Engineer: The target is a DUF424 domain-containing protein from Nitrososphaerota, and the site is a mostly helical surface with adjoining loops. The binder is an antibody Fv.

Target: MLFSTKVISASGNLMLNICDPELVDKTLHDGDTKIKINPNYYAERNVDEHEAKTLLTQCNSINMVGEKTVSLAIGLGIGSEKSIRRIEGVPFLIVFKM

Starting Fv: VH: QVQLQQSGPELVKPGASVKMSCKASGYTSKYYIIGWVKQRTGQGLEWIGEILTSYGSTYYNEKFKDKATLTADKSSNTAYMQLSSLTSEDSAVYFCARYGKGLYGTMAYWGQGTTVTVSS VL: DIELTQSPASLSASVGETVTITCRASGNINNQLAWYQQKQGKSPQLLVYKASNLADGVPSRFSGSGSGTQYSLKINSLQPEDFGSYYCQHGFGTPTYTFGGGTKLEIK

Computed backbone of the complex, before any changes:
């Protein structure tokens, strides 16, 4: 099971952008607002589920798109179901770790 | 309070298969990962693999890929492990465990274990 | 592939003594090390995570320390209920999760 990822490292802090690969480059509408799942932010490298779990645990902030990705993070105890925002049925979740 | 309850002991013949269960309770979320660990008598702990119960996706230790099959029944909050082609090397206690929140790979909650005895 | 070398393999001590168990990793594991206690006939129980954090309900006489490749579990003022086996574990960023060989702690 594959995940599309990009890791941004700055000053010892890691930011993870991770999404279901089939969602890359799609445009969603939230009312009048367009939201594009931009490959430049989400599609640097595909990783398997084991590495995805490692990245989700390791990174300080996490931006997630897709049912598979969000389900994995919550299964690890990262983030809350109550914080999920859905746009055209696609779940989005952002987590900042202290 | 998270609890993992495992099925009872199994006495089986070489060449047979066995399927054991791990029932989870005390969770507020349907999303969890169950890991499985083997312990032979007088020996240490070996990680077998894990399953994301919401999706049924699995990840195995290479040593156990052809031995163990992990499945889950989301509706009953139960994970299963099947061991195939049993030999005396498979006689062990098998534990299920859940990782701690945000602690991937760290097993915070453990089942009581299922003893498998393979006898000729 | 990280290997964990745990020492000693066995240890005898009296109630009230302080004991230290060590775990050496074959490579840097960035404090991603756990300690478990297993009493005879029981499942393991988490004592310490991320090298030095006590799990809920674990008495303060237990402490974990270390960094890089060298880690220790210390038990101050040993109690009768502390006898059993202790395992270190690394399960982060590797293809497989690795346990140390264990330390059996026996009453003298």
């Amino acid at each position: 099971m594959l995940f599309s990822t990009k890791v941004i490292s700055a000053s010892g802090n890691l930011m993870l952008n991770i999404c279901d690969p089939e969602l890359v480059d799609k445009t969603l509408h939230d009312g009048d607002t367009k939201i594009k799942i931009n490959p430049n932010y989400y599609a640097e490298r595909n990783v398997d589920e084991h590495e995805a779990k490692t990245l989700l645990t390791q990174c300080n902030s996490i931006n997630m798109v897709g049912e598979k990705t969000v389900s994995l993070a919550i299964g690890l105890g990262i983030g809350s179901e109550k914080s999920i925002r859905r746009i055209e049925g696609v779940p989005f979740l952002i987590v900042f770790k202290m | 309070q998270v609890q993992l309850q495992q099925s009872g002991p199994e006495l089986v013949k070489p060449g047979a298969s066995v399927k054991m269960s791990c029932k989870a309770s005390g969770y507020t979320s349907k999303y969890y990962i169950i890991g499985w660990v083997k312990q032979r008598t007088g020996q240490g702990l070996e990680w077998i693999g894990e399953i994301l119960t919401s999706y049924g996706s699995t990840y195995y230790n290479e040593k156990f890929k052809d031995k163990a099959t992990l499945t889950a029944d989301k509706s009953s909050n139960t994970a299963y492990m099947q061991l195939s082609s049993l030999t005396s090397e498979d006689s062990a206690v098998y534990f299920c465990a859940r990782y701690g929140k945000g602690l991937y790979g760290t097993m915070a909650y453990w089942g009581q274990g299922t003893t498998v005895t393979v006898s000729s | 592939d990280i290997e964990l070398t745990q020492s000693p393999a066995s240890l005898s001590a009296s109630v009230g003594e302080t004991v230290t168990i060590t775990c050496r990793a074959s490579g840097n594991i960035n404090n991603q090390l756990a300690w478990y206690q297993q009493k005879q006939g029981k499942s393991p129980q988490l004592l310490v995570y991320k090298a030095s954090n006590l799990a809920d309900g674990v008495p303060s006489r237990f402490s974990g320390s270390g960094s890089g490749t060298q880690y220790s579990l210390k038990i101050n003022s040993l109690q009768p209920e502390d006898f059993g086996s202790y395992y270190c574990q690394h399960g982060f960023g590797t293809p497989t999760y690795t346990f140390g060989g264990g330390t059996k702690l026996e009453i003298k």

Analyst: All structures and outcomes here are model predictions, untested by experiment. Binder residues carry H: or L: for the heavy or light chain, numbered sequentially along each; target residues have no prefix.

Engineer: What do H:L52W and L:P95F do?

Analyst: Predicted binding is essentially unchanged. H:Trp52 keeps the leucine's contact with Leu72 and reaches Glu49, while L:Phe95 rests against His50, which proline only grazed. The added bulk brings no net benefit, so the start remains the incumbent, our best design so far.

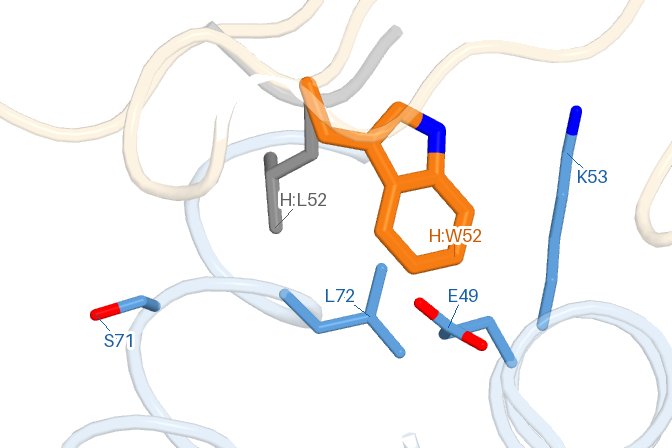
H:L52W is shown with the old side chain gray, the new one orange, and target Glu49, Lys53, Ser71 and Leu72 blue. Each close-up shows one of several predicted models, with close polar atoms joined by dashes; the text follows the consensus of the predictions, so the two can differ.

Engineer: And H:Y59S with L:N30K?

Analyst: The pair ranks better and is kept. H:Tyr59 lay against His50, whereas the small serine sits lightly by Glu49 and Lys53. Elsewhere, H:Gly105 gains a backbone hydrogen bond to Leu76. Neither residue at L:30 makes steady contact, so the serine is the likelier contributor.

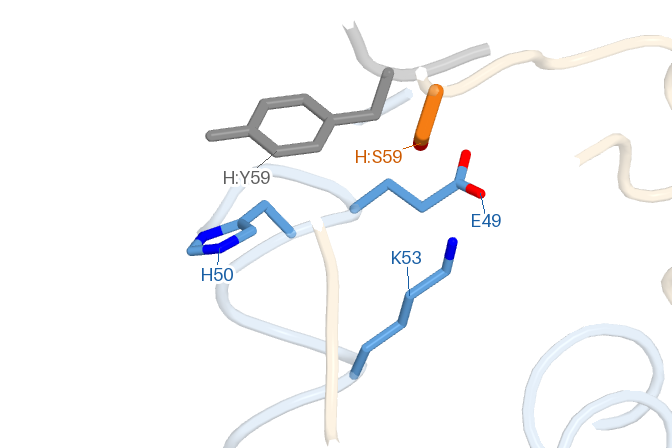
H:Y59S appears beside target Glu49, His50 and Lys53.

Engineer: How about H:Y55H and L:Q32L?

Analyst: They rank about level, and the incumbent stays. Histidine retains Glu67 and Lys68 but gives up the tyrosine's contacts with Met1 and Ser71 and its hydrogen bond to the Lys68 backbone. L:Leu32 settles onto Thr57, possibly compensating.

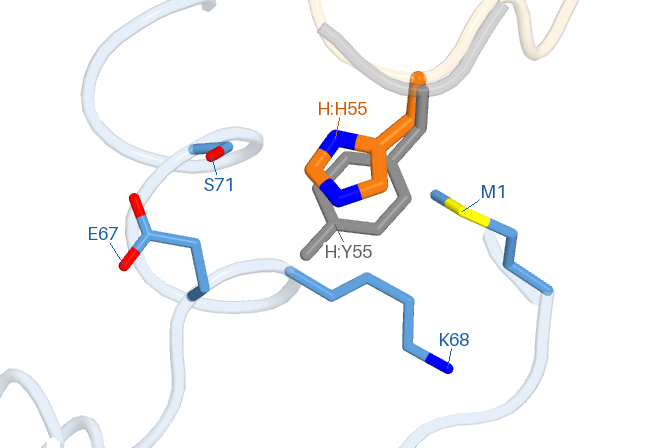
H:Y55H is drawn with target Met1, Glu67, Lys68 and Ser71.

Engineer: What follows from H:K101T and H:G105V?

Analyst: Predicted affinity decreases sharply. H:Lys101 only brushed Gly77, while H:Gly105 bonded to the Leu76 backbone. Branched valine may prevent that close approach, but no reliable pose emerges to show it.

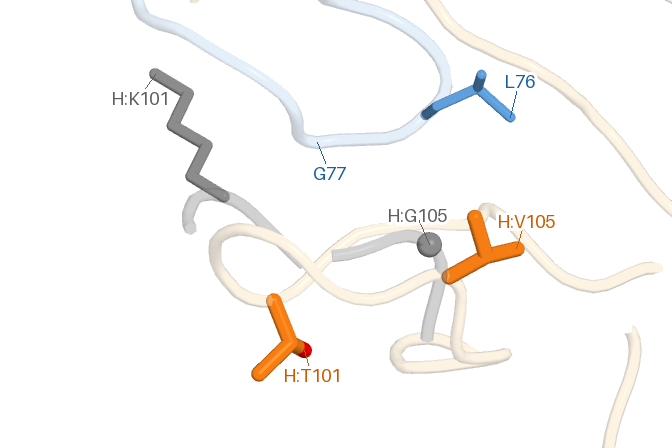
H:G105V and H:K101T appear with target Leu76 and Gly77.

Engineer: And H:S54H with H:K101E?

Analyst: This design comes out ahead in the prediction and becomes the incumbent. The two positions still only skim Ser71 and Gly77, respectively, though H:Tyr104 gains a backbone hydrogen bond to Gly77. Reversing the charge might help settle the loop, but neither replacement is isolated.

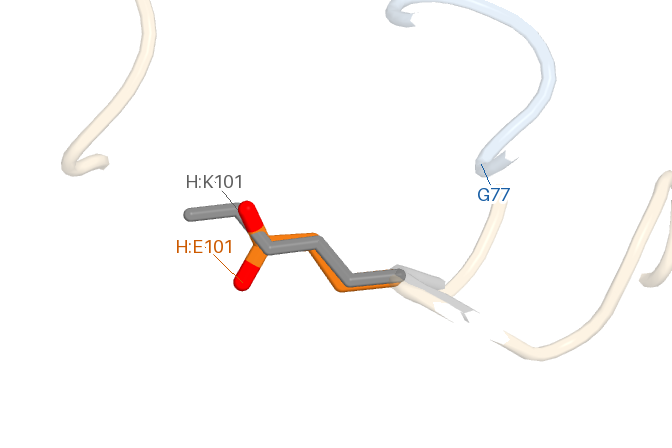
H:K101E is shown near target Gly77.

Engineer: What about H:T53P with L:T94S?

Analyst: It ranks far worse. L:Ser94 loses the hydrogen bond that the threonine's backbone made to His50. H:53 has no steady contact either way, although proline could distort the loop carrying H:Leu52 and H:Tyr55.

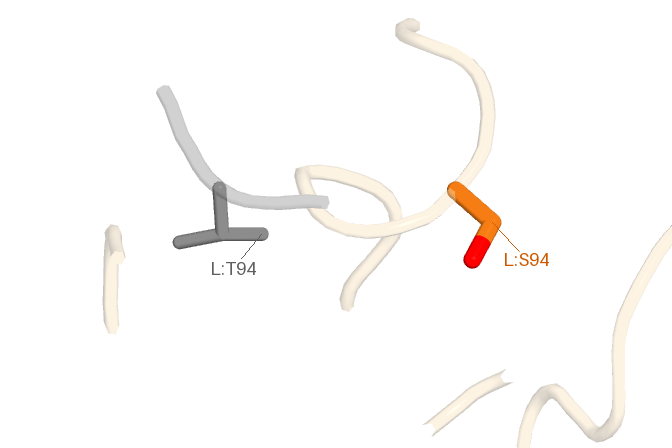
L:T94S is shown with the old binder laid onto the new pose and no target residue close enough to draw.

Engineer: How do H:I33F and L:Q32L fare?

Analyst: Predicted binding is reduced. Phenylalanine keeps the isoleucine's contacts with Gly75 and Leu76 and adds Lys53 and Leu72, but H:Tyr99 comes off Gly75. Since L:Q32L appeared in a neutral pair earlier, crowding by the ring seems the likelier cause.

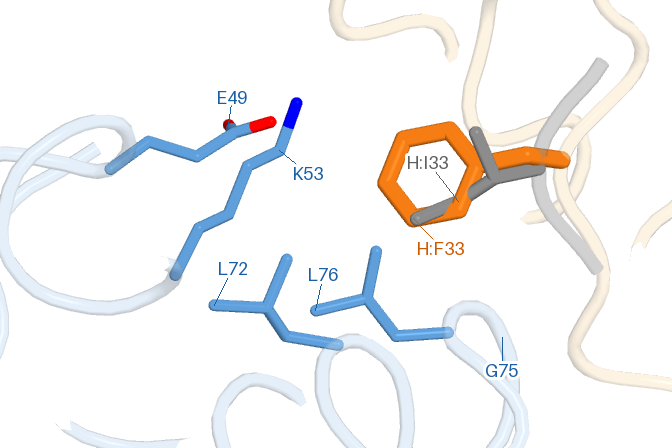
H:I33F appears among target Lys53, Leu72, Gly75 and Leu76.

Engineer: And H:Y32S with H:S57L?

Analyst: They come out behind in the prediction. Leucine trades the hydrogen bond from H:Ser57 to Glu49 for packing against Met1, Phe3, Glu49, Lys68 and Leu72, while H:32 loses its faint touch on Gly75. The pose shifts, breaking hydrogen bonds from H:Ser29 to Glu81 and H:Tyr31 to Glu67. The packing apparently cannot repay those losses.

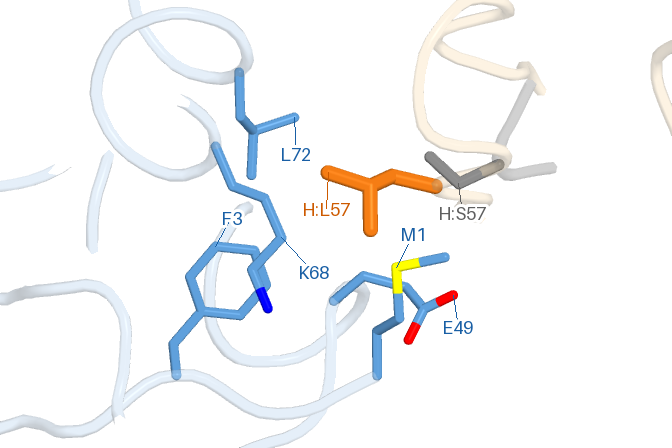
H:S57L is drawn with target Met1, Phe3, Glu49, Lys68 and Leu72.

Engineer: What happens with H:S57G and H:G105T?

Analyst: The design is predicted to bind far worse. Glycine has no hydroxyl to offer Glu49, and H:Thr105 loses the backbone bond to Leu76. Both branched replacements at H:105 accompany large setbacks, suggesting little room there.

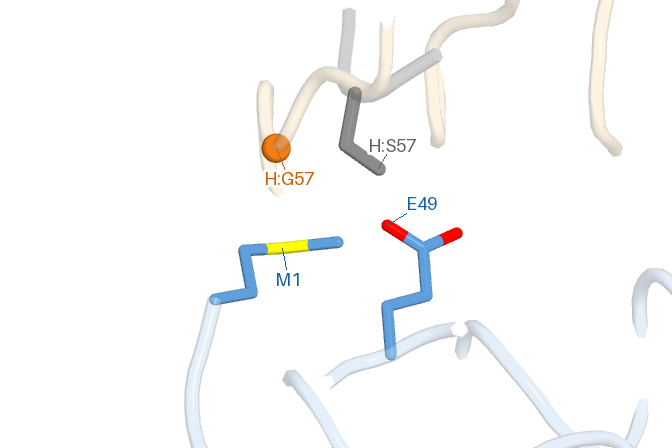
H:S57G appears beside target Met1 and Glu49.

Engineer: And H:Y55M with H:S59Y?

Analyst: That ranks worse. Methionine lies against Glu67 and Lys68 without the tyrosine's hydrogen bond. Restoring H:Tyr59 recovers the His50 contact but removes the bond that serine makes to Lys53 in the incumbent, again pointing toward serine there.

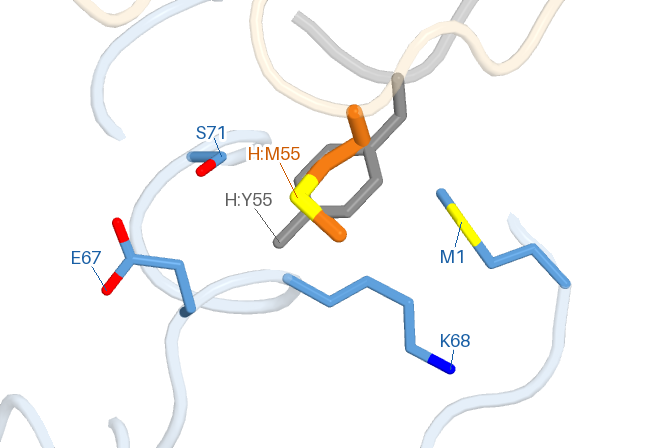
H:Y55M is shown with target Met1, Glu67, Lys68 and Ser71.

Engineer: What do H:E50Q and L:T96S give?

Analyst: Predicted binding is greatly reduced. Glutamine is close in size to glutamate but uncharged, so the salt bridge to Lys53 disappears. L:96 makes no steady contact before or after, leaving the lost charge pair as the probable cause.

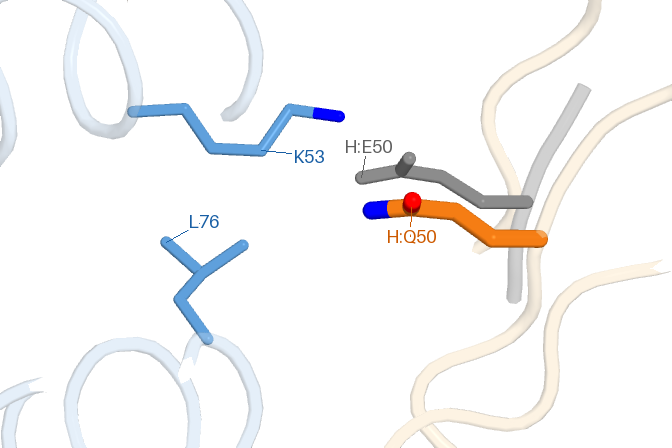
H:E50Q appears with target Lys53 and Leu76.

Engineer: How about H:Y55W and H:Y99S?

Analyst: They fall far behind in the prediction. Tryptophan hydrogen-bonds to Ser71 instead of the Lys68 backbone. H:Ser99 hardly reaches Gly75 and Leu76, which the tyrosine ring covered, and bonds to Lys53 and Gly77 vanish elsewhere. Uncovering that patch may be costly, though tryptophan could contribute.

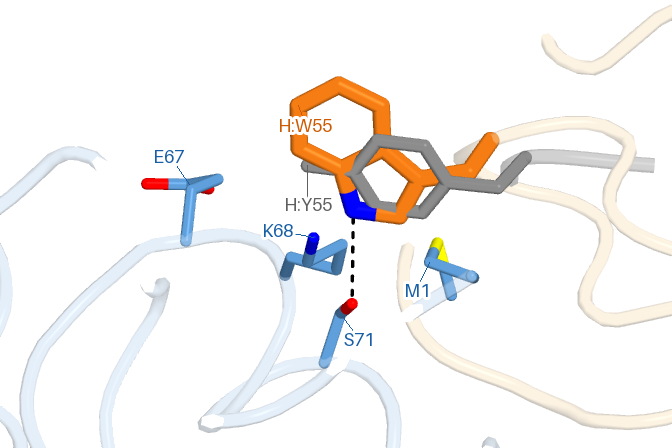
H:Y55W is drawn with target Met1, Glu67, Lys68 and Ser71.

Engineer: And H:Y32R with H:E101L?

Analyst: Predicted affinity decreases. Both positions stay at the fringe, H:32 by Gly75 and H:101 by Gly77, so their own contacts explain little. H:Tyr104 does lose its backbone bond to Gly77, which arrived in the same round as the glutamate.

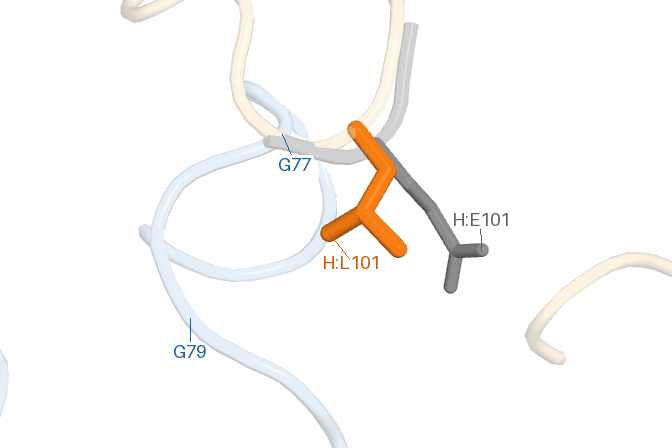
H:E101L appears near target Gly77 and Gly79.

Engineer: What comes of H:S29R and H:Y55D?

Analyst: The design ranks far worse and adopts a different pose. Arginine loses the serine's hydrogen bond to Glu81. Aspartate leaves the tyrosine's place among Met1, Lys68 and Ser71 and pairs with Lys53, a salt bridge that apparently cannot replace the original fit.

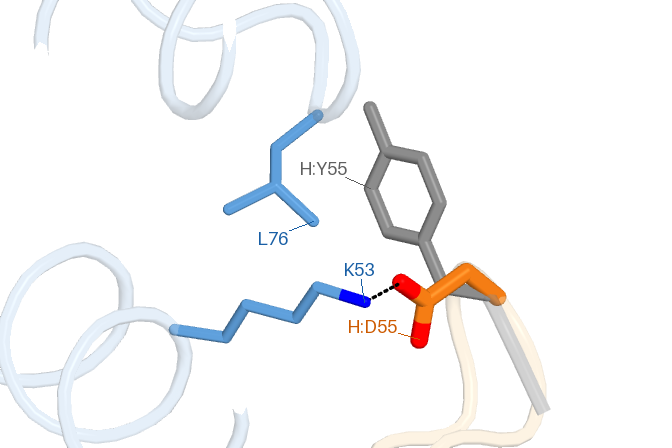
H:Y55D is shown with target Lys53 and Leu76, the old binder laid onto the new pose.

Engineer: And H:Y31S with H:Y55H?

Analyst: Predicted affinity drops steeply. H:Tyr31 spanned Glu67, Ser71, Ile74 and Glu81; serine reaches only Ser71 and Ile74, and the pose shifts. Histidine bonds to Ser71 in place of the Lys68 backbone. Because H:Y55H was tolerated in an earlier round, losing H:Tyr31 probably matters more.

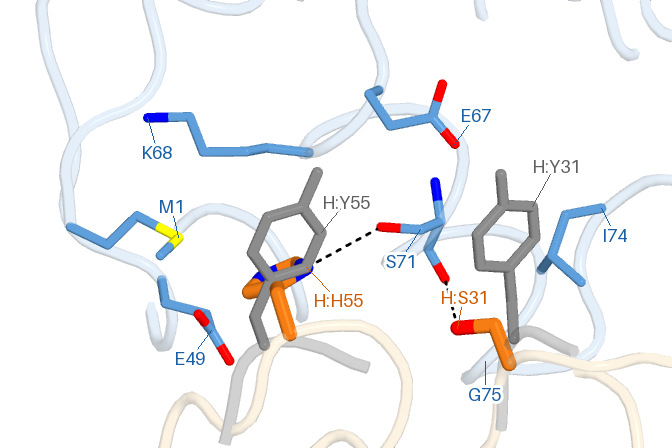
H:Y31S and H:Y55H appear with target residues including Glu67, Lys68, Ser71 and Ile74.

Engineer: What about H:H54S and H:Y55M?

Analyst: Predicted binding is about the same, so the incumbent stands. H:54 still just grazes Ser71. Methionine contacts Met1, Glu67 and Lys68 without the tyrosine's hydrogen bond, suggesting that bond is dispensable and that H:S59Y was the larger burden in the earlier methionine round.

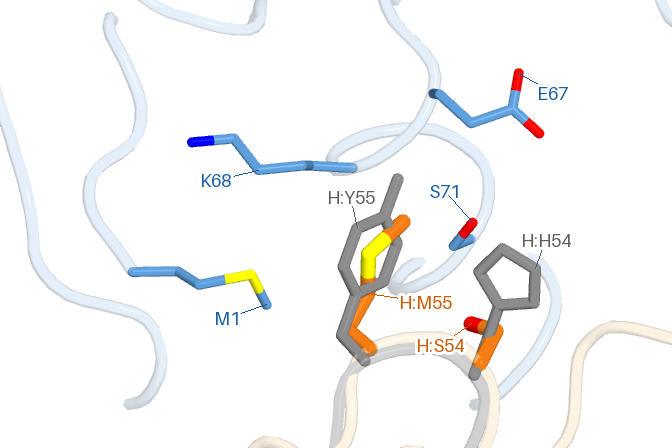
H:Y55M and H:H54S are drawn with target Met1, Glu67, Lys68 and Ser71.

Engineer: How do H:Y104R and L:T94S fare?

Analyst: Predicted binding is improved, and both carry forward. Arginine lies against Met98, giving up the tyrosine's contacts with Gly77, Ile78 and Lys97. L:Ser94 lets go of His50 and H:Ser59 loses its Lys53 bond, but L:Lys50 now bonds to the Thr57 backbone, and L:Phe92 gains Lys53 packing and a backbone bond to Thr54. The benefit may come from this reseated light chain. L:T94S also accompanied H:T53P, making proline the likelier culprit in that round.

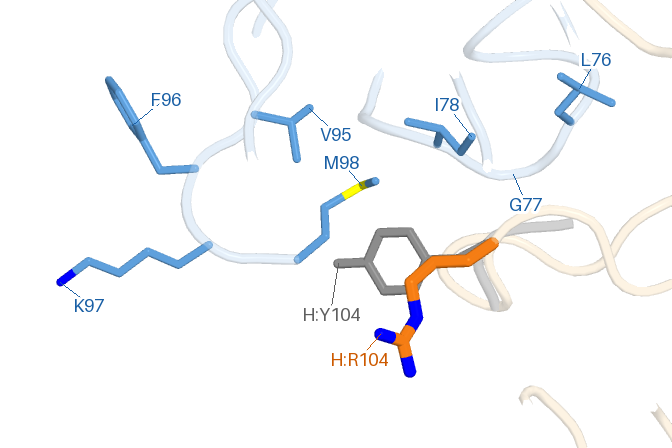
H:Y104R appears with target residues including Gly77, Ile78, Lys97 and Met98.

Engineer: And H:G100A with L:P95D?

Analyst: That pair ranks worse. Alanine stays marginal by Gly77, and aspartate only brushes His50. Yet hydrogen bonds from L:Lys50, L:Phe92 and L:Gly93 to Thr57, Thr54 and His50 disappear, perhaps because replacing glycine and proline reshapes the loops.

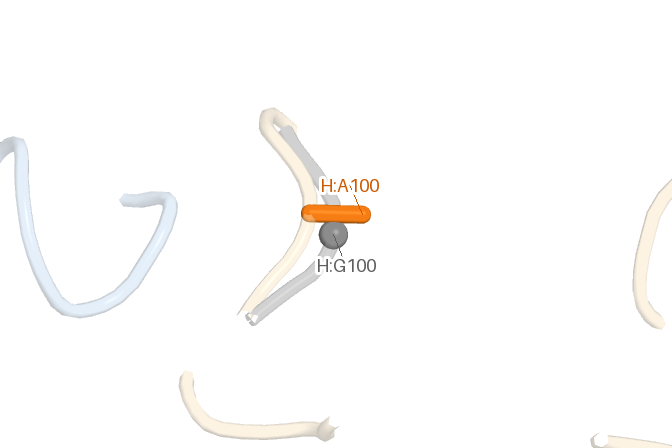
H:G100A is shown with no target residue close enough to draw.

Engineer: Which design is best overall?

Analyst: The one carrying H:S54H, H:Y59S, H:K101E, H:Y104R, L:N30K and L:T94S. It ranks far better than the start, with a confidently predicted interface.

Its sequence: VH: QVQLQQSGPELVKPGASVKMSCKASGYTSKYYIIGWVKQRTGQGLEWIGEILTHYGSTSYNEKFKDKATLTADKSSNTAYMQLSSLTSEDSAVYFCARYGEGLRGTMAYWGQGTTVTVSS VL: DIELTQSPASLSASVGETVTITCRASGNIKNQLAWYQQKQGKSPQLLVYKASNLADGVPSRFSGSGSGTQYSLKINSLQPEDFGSYYCQHGFGSPTYTFGGGTKLEIK

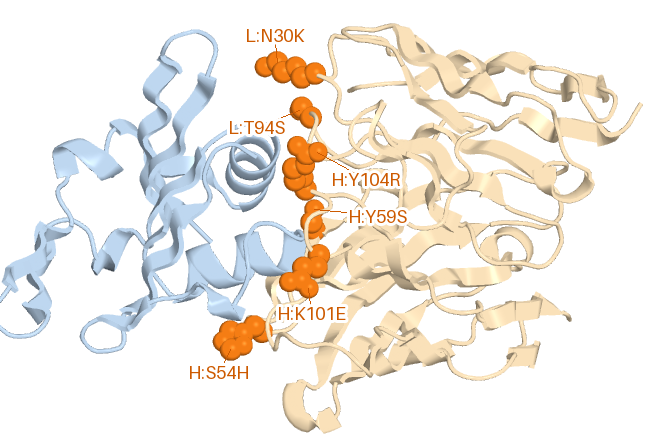
The final complex shows the target pale blue, the binder pale orange and side chains that differ from the start as orange spheres.

Engineer: So what does this target want from a binder?

Analyst: Replacements came in pairs, so individual preferences are inferences. The predictions favor a negative charge at H:50 facing Lys53, a tyrosine at H:31 spanning Glu67 to Glu81, and H:Ile33 and H:Tyr99 covering Gly75 and Leu76. They favor small residues nearby: H:Gly105 against the Leu76 backbone, H:Ser57 bonding to Glu49, and serine at H:59. H:Leu52 and L:Phe92 add hydrophobic packing, while H:Glu101 and H:Arg104 appear to suit the edge.

H:55 can take tyrosine, histidine or methionine against Lys68, depending on the accompanying replacement. The predictions disfavor neutralizing H:50, shrinking H:31 or H:99, branching at H:105, proline at H:53, aspartate at H:55, and extra bulk at H:33 or H:57, even when it adds contacts.